Questions for a Nanobody Facing an Arginine-Rich Helical Surface

How does a binder hold a surface that is greasy in one place and positively charged in the next? Greasy side chains want apolar neighbors and lose little by leaving water. Arginines want negative charge, hydrogen bonds, or a flat ring to lie against. A binder here has to serve both, side by side, without putting the wrong chemistry in the wrong spot.

The target is a DUF7674 family protein from Chitinophaga, possibly one domain of it, and the binder is a nanobody, a single antibody domain. Every verdict on binding below is a model's prediction made from the interface, and the structures are computed too; nothing here was measured.

Target sequence: MIPDERIPELIRQQLPAFTAACGHSVSKVIHAFMEYTSALVKKGQLQEAGRCFRVAGVLYRNGSGLLKNAIENVYIYGISPLVDTHKQSLQGLLPLPLQQVRIQYHQI

Starting nanobody: QVQLQESGGGLVQAGGSLRLSCAASGSSLSTNEVTWYRQAPGKQREWVATMLPGNLRIYASSVEGRFTLSRDNAKNTVYLQMNSLKPEDTAVYYCNLFKGPGDYWGQGTQVTVSS

Here is the predicted structure of the unmutated complex.
């Protein structure tokens, strides 16, 4: 299980430009990560956005209950409008666990 | 049928090195998420490291800088190179292949690090 205090460090292993350290809460860190991902999508940097999705998948599968909840209710919830808008380019970039979250919890 | 076999465990002194192997049949490791977990007696299973398609690699903080994932696609095998081993690394190490709704697990390989 991934320790909650190590989440920003783990994200930076693959995404060194992620500097939005919100400090302390899992929810705030994951919100910053969702915004980081959203900005990449809006700039058309889809390869890097796909890398974000893959990191989120690892966090989801191996995180605490709190981290899993944040990935479902903050990260996936926040990016879903962009994925819906850009379905042809983004749907295939989501790892299977996160695709299943969208289907199960968001009826899409 | 997907099958995973870990190997490479053993007894090693602190500061030593081991390389674990996870060989797969029935599915390609290069297109799937492959994870190493470990479990010490009386403790919960602990995430160690994950290899993703495209050679993305993420490590638990306790092993980053000491452990390195690699893959040999011709042998359909993922490796965990473990350097600078510590007594707290003593555990049974498991390889996991994630394929959608289900996971596939090996039988585990024992790593014992003596002080």
């Amino acid at each position: 299980m991934i320790p909650d205090e190590r989440i920003p460090e783990l994200i930076r292993q693959q995404l060194p430009a992620f500097t939005a350290a919100c400090g302390h809460s899992v929810s705030k860190v994951i919100h910053a990560f969702m915004e980081y991902t959203s900005a990449l999508v809006k700039k058309g940097q889809l390869q890097e956005a796909g890398r974000c999705f893959r990191v989120a998948g690892v966090l989801y599968r191996n995180g605490s209950g709190l981290l899993k909840n944040a990935i479902e209710n903050v990260y996936i919830y926040g990016i879903s409008p962009l994925v819906d808008t850009h379905k042809q380019s983004l749907q295939g970039l989501l790892p299977l666990p996160l695709q299943q979250v969208r289907i199960q919890y968001h009826q899409i | 049928q997907v099958q995973l076999q870990e190997s490479g465990g053993g007894l090693v002194q602190a500061g030593g090195s081991l390389r674990l192997s996870c060989a797969a049949s029935g599915s390609s490791l290069s297109t799937n998420e492959v994870t190493w977990y470990r479990q010490a007696p009386g403790k919960q299973r602990e995430w160690v490291a994950t290899m993703l398609p495209g050679n993305l690699r993420i490590y638990a903080s306790s092993v980053e800088g000491r452990f390195t994932l690699s893959r040999d696609n011709a042998k359909n095998t993922v490796y965990l190179q473990m350097n600078s081993l510590k007594p707290e690394d003593t555990a049974v190490y498991y390889c996991n292949l994630f394929k959608g709704p289900g996971d596939y697990w090996g039988q585990g390989t024992q790593v014992t690090v003596s002080s």

Residues are counted straight along each chain, so the nanobody numbers are not a standard antibody scheme. The target's site is mostly helical. L10, V55 and V58 are its apolar part, R51, R54 and R61 bring positive charge, and Q13, Q14 and N62 are polar. In the starting model, the binder's E33 and D103 form salt bridges with the target's R61, and F98 lies against R61 and P97. W47, L52, L56 and I58 cover the apolar part and its edges. Each trial below changes the working design, meaning the best one so far.

1. Problem: The first trial makes three substitutions in CDR2, T50E, P53I and R57M. T50 sits against the target's V58, P53 only grazes R54, and the backbone of R57 hydrogen-bonds to Q14. Do these substitutions improve binding, or are they a liability?
Solution: They're a large liability, by prediction, and the working design stays as it was. The model can't place the variant reliably, so there are no new contacts to read. One inference is that E50 is too big for the spot where T50 meets V58, but with three changes at once the blame can't be assigned.

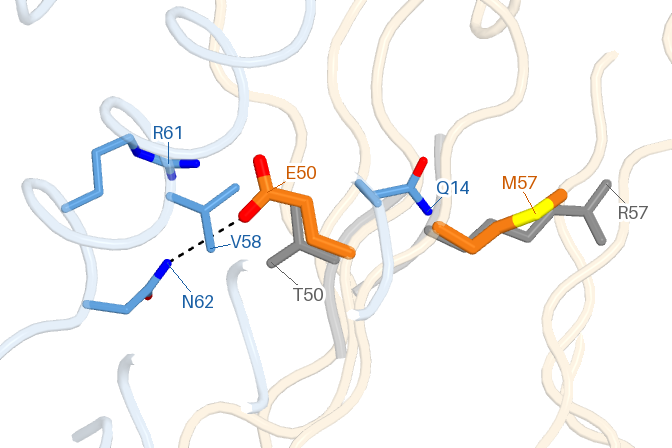
Close-up of T50E and R57M, with the old side chains in gray, the new ones in orange, and the target's Q14, V58, R61 and N62 in blue. The close-ups each come from a single predicted structure, whose polar contacts are dashed; the discussion ignores those that don't recur across predictions.

2. Problem: I58, also in CDR2, rests against the target's Q14, V55 and V58. The substitution is I58M, one apolar side chain for another that is longer and more flexible. Before I put I58M on the order sheet, tell me: does it hurt binding to the target?
Solution: No, it is predicted to help, by a clear margin, and M58 joins the working design. M58 keeps V55 and V58, gives up Q14 and gains L10. Elsewhere, E64 no longer sits near the target's E9 and Q13, and N96 loses its hydrogen bond to R61. The likely reason is that a flexible apolar chain suits this apolar patch.

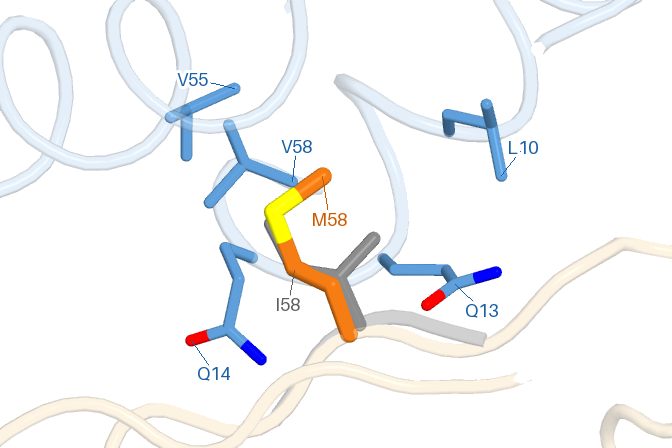
Close-up of I58M with the target's L10, Q13, Q14, V55 and V58.

3. Problem: Now three substitutions across three loops, E33Y in CDR1, Y59W in CDR2 and F98V in CDR3. E33 holds the target's R61 by a salt bridge, the backbone of Y59 hydrogen-bonds to Q13, and F98 covers R61 and P97. Do they strengthen how the binder holds onto the target?
Solution: No, predicted binding gets much weaker, and none of the three is kept. Y33 finds new partners, with a hydrogen bond to the backbone of R54 and contact with V58 and P95. W59 keeps the backbone bond to Q13, V98 still touches R61 but not P97, and N96 regains its bond to R61. The loss of E33's negative charge beside R61 is a plausible cause, though the trial doesn't isolate it.

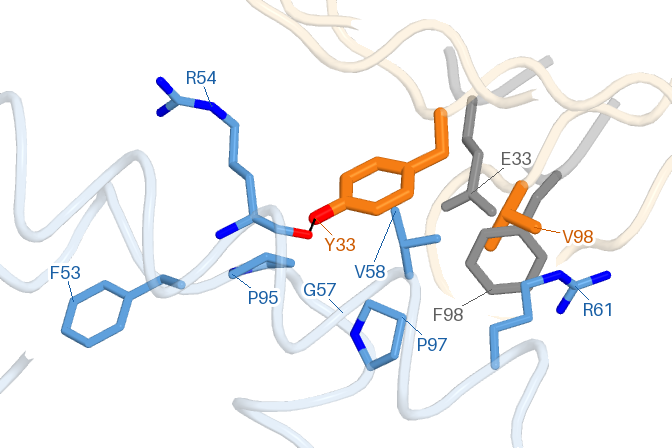
Close-up of E33Y and F98V with the target's F53, R54, G57, V58, R61, P95 and P97.

4. Problem: N96 in CDR3 has only light contact with the target's R61 in the working design. The substitution N96Y offers a larger side chain that has both a ring and a hydroxyl. Does N96Y improve binding, or is it a liability?
Solution: It's a liability, a plain one in the prediction, and N96 stays. Y96 does form a hydrogen bond to R61, so the listed contacts look better while the verdict is worse. They don't explain the result. Perhaps the larger side chain costs something in fit that a contact list can't show.

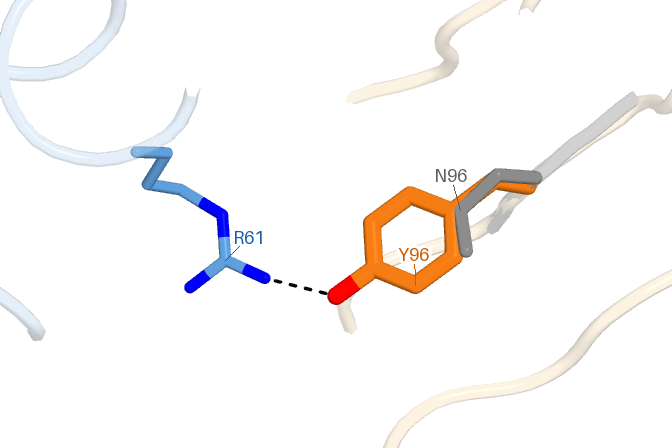
Close-up of N96Y with the target's R61.

5. Problem: This trial changes three residues around the target's R61 at once, E33G, N96F and D103E. E33 and D103 each form a salt bridge with R61, and N96 touches it lightly. Before I put these on the order sheet, tell me: do they hurt binding to the target?
Solution: Yes, predicted binding suffers badly, and all three are dropped. The variant has no dependable modelled placement, so its contacts can't be compared. D103E keeps its negative charge, whereas E33G removes one from beside R61, which may be part of the trouble. The shares of the three substitutions remain unknown.

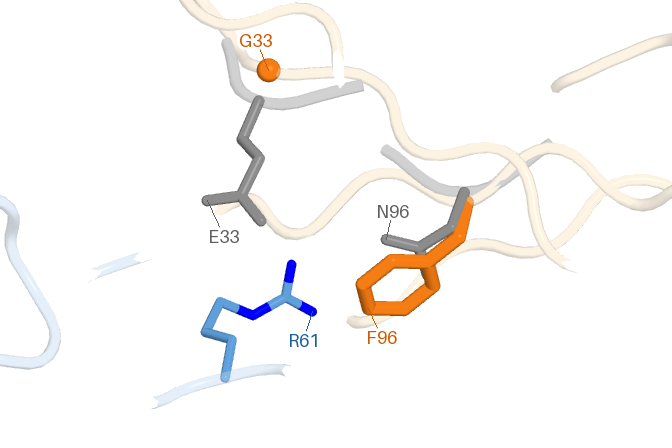
Close-up of N96F and E33G, laid onto the earlier design's pose, with the target's R61.

6. Problem: Back to position 50 in CDR2, this time alone. T50 is a small side chain resting against the target's V58, and the substitution T50K makes it long and positively charged. Does T50K strengthen how the binder holds onto the target?
Solution: No, binding is predicted to get much weaker, and T50 stays. Again the model finds no trustworthy placement and so no new contacts. The likely reason is size, since a long chain has to fit where a short one sat. An added positive charge on a surface with several arginines may not help either.

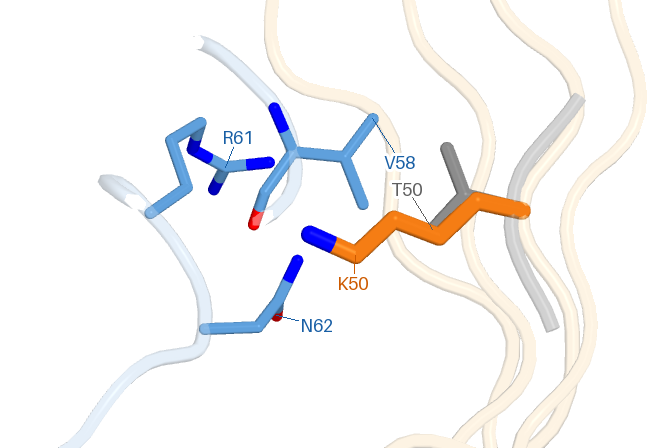
Close-up of T50K, laid onto the earlier design's pose, with the target's V58, R61 and N62.

7. Problem: Suppose the charge is removed from the argument. T50I puts an apolar side chain where T50 meets the target's V58, and on paper, greasy against greasy sounds sensible. Does T50I improve binding, or is it a liability?
Solution: It's a liability, and a large one as predicted, so T50 remains in the working design. Once more the complex can't be modelled with confidence. Isoleucine carries no charge, so charge can't be the whole story at this position. It is somewhat bulkier than threonine, which fits the idea of a tight spot, but that is still an inference.

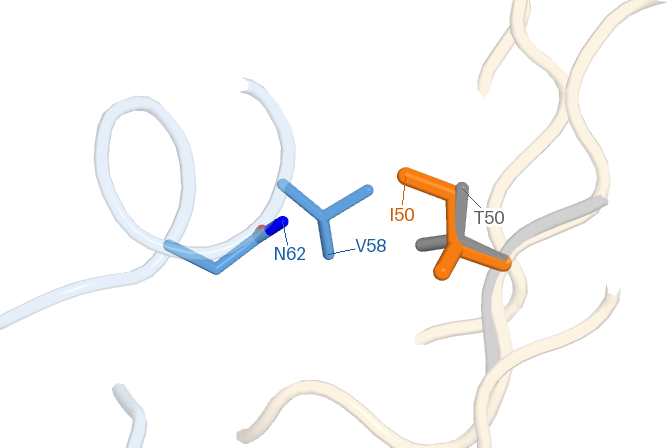
Close-up of T50I, laid onto the earlier design's pose, with the target's V58 and N62.

8. Problem: One more at the same place. T50R swaps the small T50, still resting against the target's V58, for a long side chain with a positive charge. Before I put T50R on the order sheet, tell me: does it hurt binding to the target?
Solution: Yes, predicted binding suffers heavily, and T50 is kept. The modelled placement is too uncertain to give any contacts. Arginine, like lysine, is much larger than threonine, so limited room is again the simplest reading.

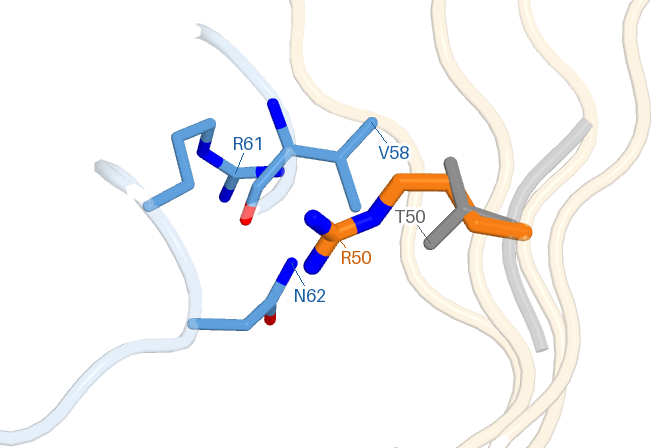
Close-up of T50R, laid onto the earlier design's pose, with the target's V58, R61 and N62.

9. Problem: T35 in CDR1 makes slight contact with the target's R61. The substitution T35F puts an aromatic ring there, and flat rings often sit well against arginine. Does T35F strengthen how the binder holds onto the target?
Solution: No, predicted binding stays roughly where it was, and the working design keeps T35. F35 does settle against R61, and N96 gains a hydrogen bond to R61, but E33 loses its salt bridge with that same arginine. The gains and the loss may simply cancel.

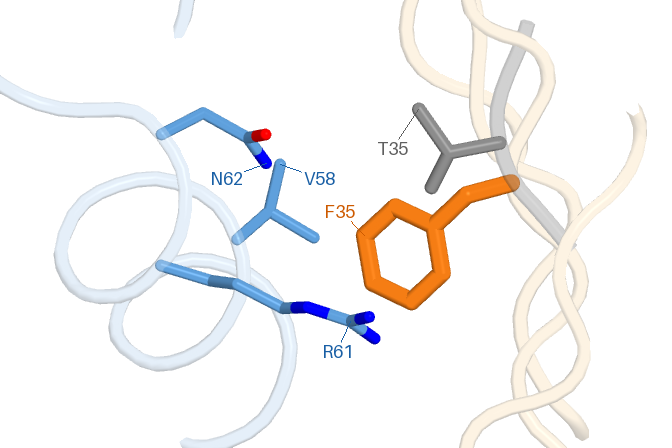
Close-up of T35F with the target's V58, R61 and N62.

10. Problem: P53 in CDR2 has no lasting contact with the target in the working design. The substitution P53E brings a negative charge to a loop that faces R51 and R54. Does P53E improve binding, or is it a liability?
Solution: It improves predicted binding, and by a large margin, so E53 joins M58 in the working design. The new contact is modest, a light touch on R54. Attraction between opposite charges is the likely reason, since it can act without close packing, though so slight a contact doesn't fully account for so large a gain.

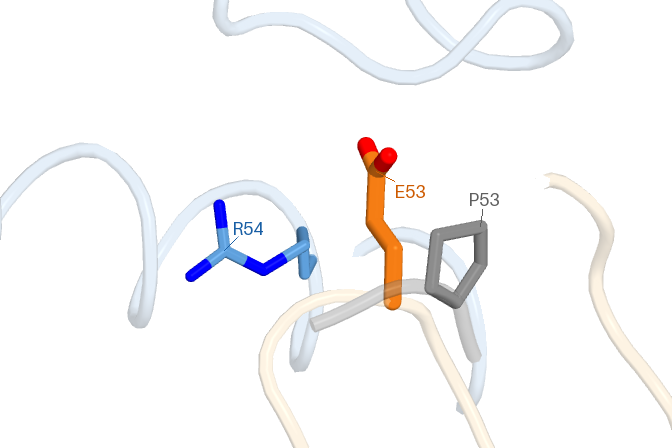
Close-up of P53E with the target's R54.

11. Problem: The next trial combines E53K, L56K and R57Y, all in CDR2. E53 lightly touches the target's R54, L56 lies against Q14, R51 and R54, and the backbone of R57 bonds to Q14. Before I put these on the order sheet, tell me: do they hurt binding to the target?
Solution: Yes, the prediction is that binding suffers greatly, and none is carried forward. K53 still grazes R54, and Y57 keeps the backbone bond to Q14. K56 holds Q14 and R51 but loses R54, and its positive charge now sits close to that of R51. Repulsion between like charges probably contributes, though the three effects can't be separated.

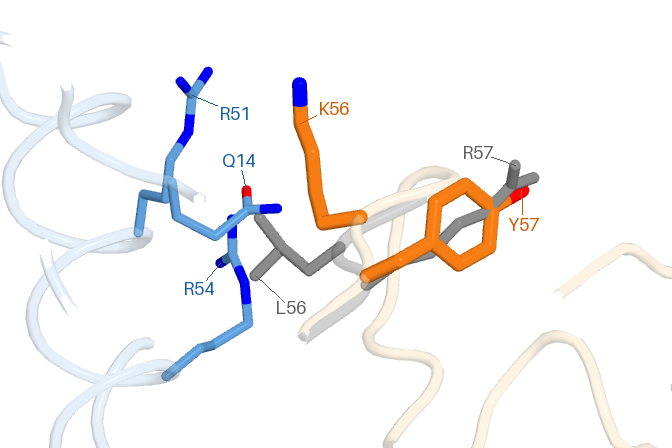
Close-up of L56K and R57Y with the target's Q14, R51 and R54.

12. Problem: Now position 57 by itself. The backbone of R57 hydrogen-bonds to the target's Q14, and R57W changes only the side chain, to a large aromatic one. Does R57W strengthen how the binder holds onto the target?
Solution: No, binding is predicted to get weaker, plainly though not drastically, and R57 stays. W57 makes the same backbone bond to Q14, so the contacts don't explain the loss. All they show is that keeping this bond isn't enough; the arginine side chain seems to matter in some way they miss.

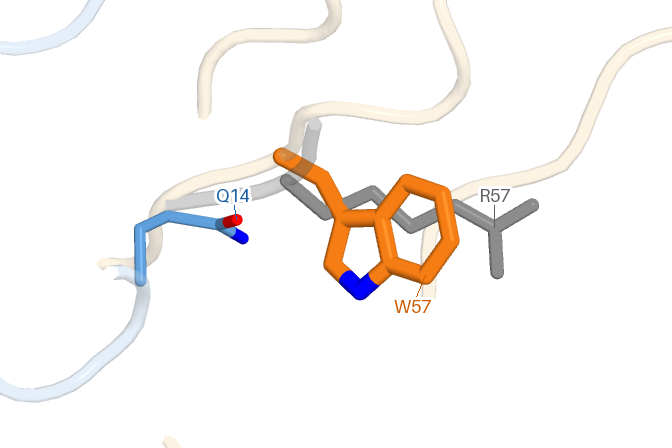
Close-up of R57W with the target's Q14.

13. Problem: P101 in CDR3 has no steady partner on the target. P101L offers a flexible apolar side chain near the target's L96 and P97. Does P101L improve binding, or is it a liability?
Solution: Neither; it's predicted to be neutral, and P101 stays for now. L101 does gain contact with L96, P97 and Q100. Apolar contact there is chemically reasonable, yet it brings no visible benefit, perhaps because this is the edge of the interface.

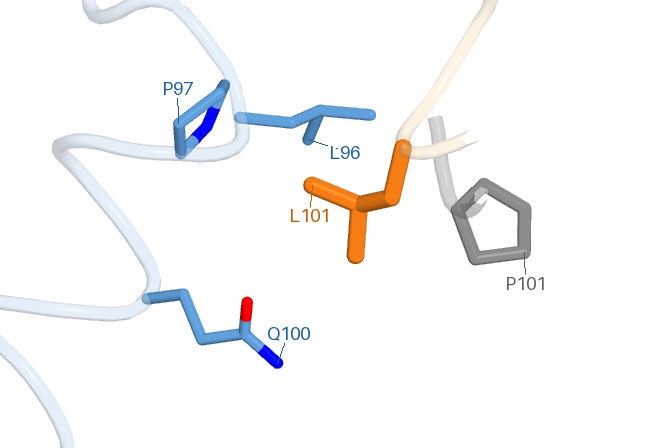
Close-up of P101L with the target's L96, P97 and Q100.

14. Problem: P101L returns with company, T31K in CDR1 and G102R in CDR3. None of the three original residues has a steady contact with the target. Before I put this set on the order sheet, tell me: does it hurt binding to the target?
Solution: No, it is predicted to help, by a clear margin, and K31, L101 and R102 all enter the working design. L101 meets L96, P97 and Q100 just as before, while K31 and R102 touch nothing steadily. P101L alone was neutral, so the gain seems to need at least one of its companions. The contacts don't say which, or why.

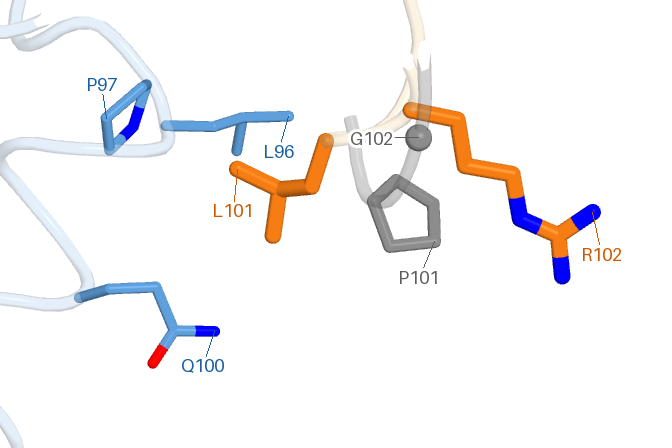
Close-up of P101L and G102R with the target's L96, P97 and Q100.

15. Problem: Is K31 the companion that matters? It has no steady contact with the target, and K31L removes its positive charge while leaving L101 and R102 in place. Does K31L strengthen how the binder holds onto the target?
Solution: No, predicted binding stays roughly where it was, and K31 is retained. L31 is equally out of touch with the target. The lysine's charge therefore doesn't seem essential here, which fits a side chain that has no partner. G102R, or the combination, remains the open possibility.

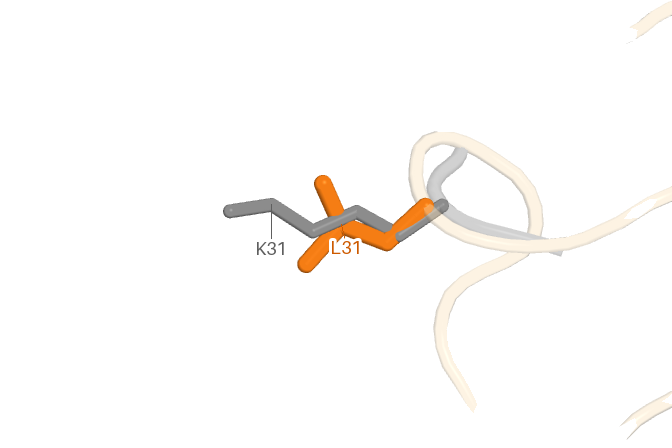
Close-up of K31L, where no target residue is close enough to be drawn.

16. Problem: L101 in CDR3 now touches the target's L96, P97 and Q100. The substitution L101F trades a flexible apolar chain for a flat, rigid ring. Does L101F improve binding, or is it a liability?
Solution: Neither; the prediction is neutral, and L101 stays. F101 keeps L96 and Q100 but lets go of P97, and in CDR2 the backbone of G54 loses a hydrogen bond to R51. Both side chains are apolar, so this edge may accept either.

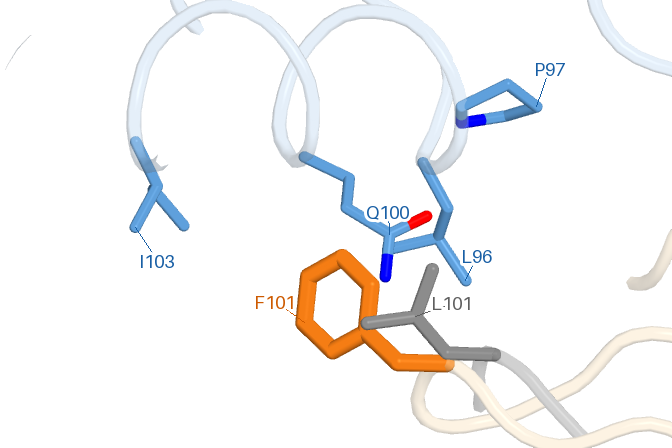
Close-up of L101F with the target's L96, P97, Q100 and I103.

17. Problem: Three more substitutions in CDR2, G54W, N55Y and Y59E. The backbone of G54 bonds to the target's R51, N55 lightly touches Q14 and R51, and the backbone of Y59 bonds to Q13. Before I put these on the order sheet, tell me: do they hurt binding to the target?
Solution: Yes, predicted binding suffers severely, and the working design is unchanged. No believable placement comes out of the model, so the fate of those backbone bonds is unknown. Two large rings in place of G54 and N55 may crowd the loop, but Y59E changes too, and nothing separates them.

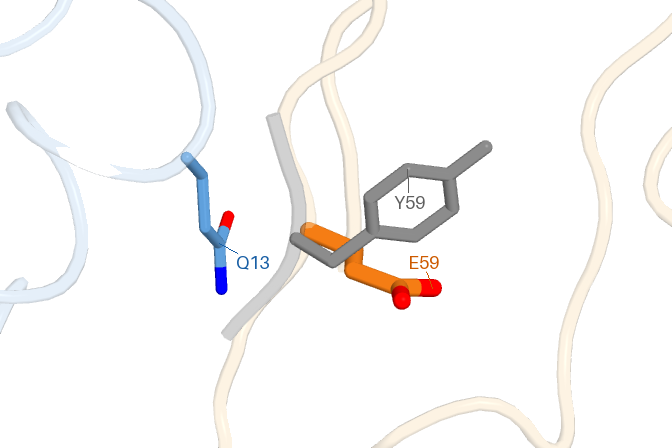
Close-up of Y59E with the target's Q13.

18. Problem: This trial joins T50P and L56F in CDR2 with D103Y in CDR3. T50 rests against the target's V58, L56 against Q14, and D103 forms a salt bridge with R61. Do they strengthen how the binder holds onto the target?
Solution: No, binding is predicted to get much weaker, and all three are left out. P50 still meets V58, and F56 spreads over Q14, R51, R54, V55 and V58, which is more contact than before. Y103 lies against R61 without a salt bridge, and G54 loses its backbone bond to R51. Giving up the negative charge at 103 is a plausible cause, not a proven one.

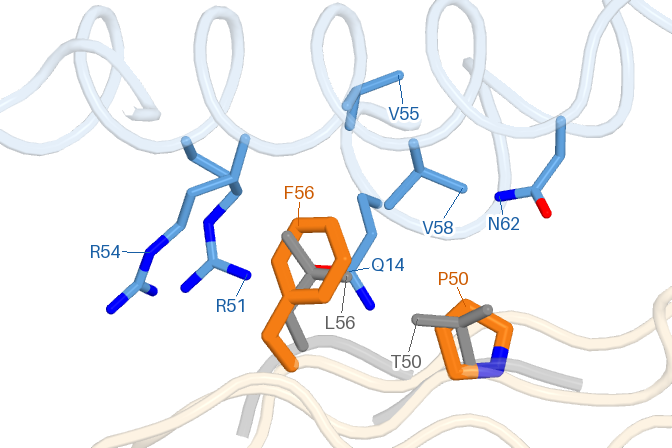
Close-up of L56F and T50P with the target's Q14, R51, R54, V55, V58 and N62.

The best design overall is therefore the one from trial 14, which carries T31K, P53E, I58M, P101L and G102R. It is predicted to bind far better than the starting nanobody.

Final nanobody: QVQLQESGGGLVQAGGSLRLSCAASGSSLSKNEVTWYRQAPGKQREWVATMLEGNLRMYASSVEGRFTLSRDNAKNTVYLQMNSLKPEDTAVYYCNLFKGLRDYWGQGTQVTVSS

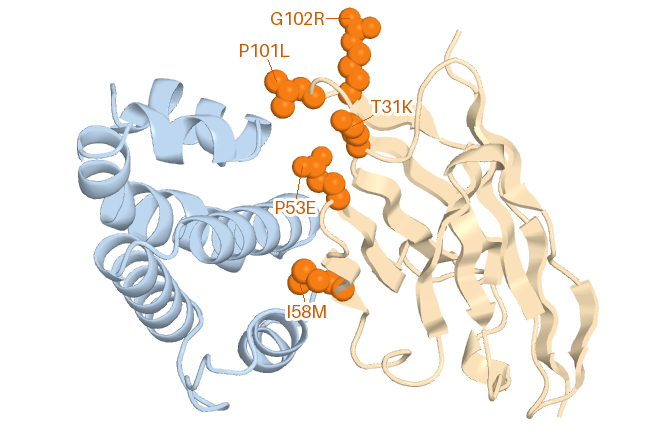
The whole final complex, with the target in pale blue, the binder in pale orange, and the side chains that differ from the start as orange spheres.

What does this target want from a binder? The predictions favor negative charge facing its arginines. E33 and D103 both pair with R61, and every trial that removes either charge is predicted to do far worse, though always alongside other changes. T35F adds a caution, since there E33's salt bridge is lost without a predicted cost. At 53, glutamate is strongly favored over proline, and the set containing L56K warns against positive charge near R51.

The apolar part favors a flexible apolar side chain at 58, where methionine is preferred to isoleucine. Position 50 favors a small threonine. Lysine, isoleucine and arginine each fail there alone, and glutamate and proline fail in company. N96 and R57 are best left alone, since a large aromatic at either is predicted to weaken binding even when the hydrogen bond is kept or gained. At 101, leucine and phenylalanine look interchangeable, and leucine alone adds nothing visible. The benefit seen with T31K and G102R is still unexplained.

The broadest lesson is that a longer contact list doesn't guarantee a better prediction. Ask first whether the charge, size and polarity suit the spot, and then count the neighbors.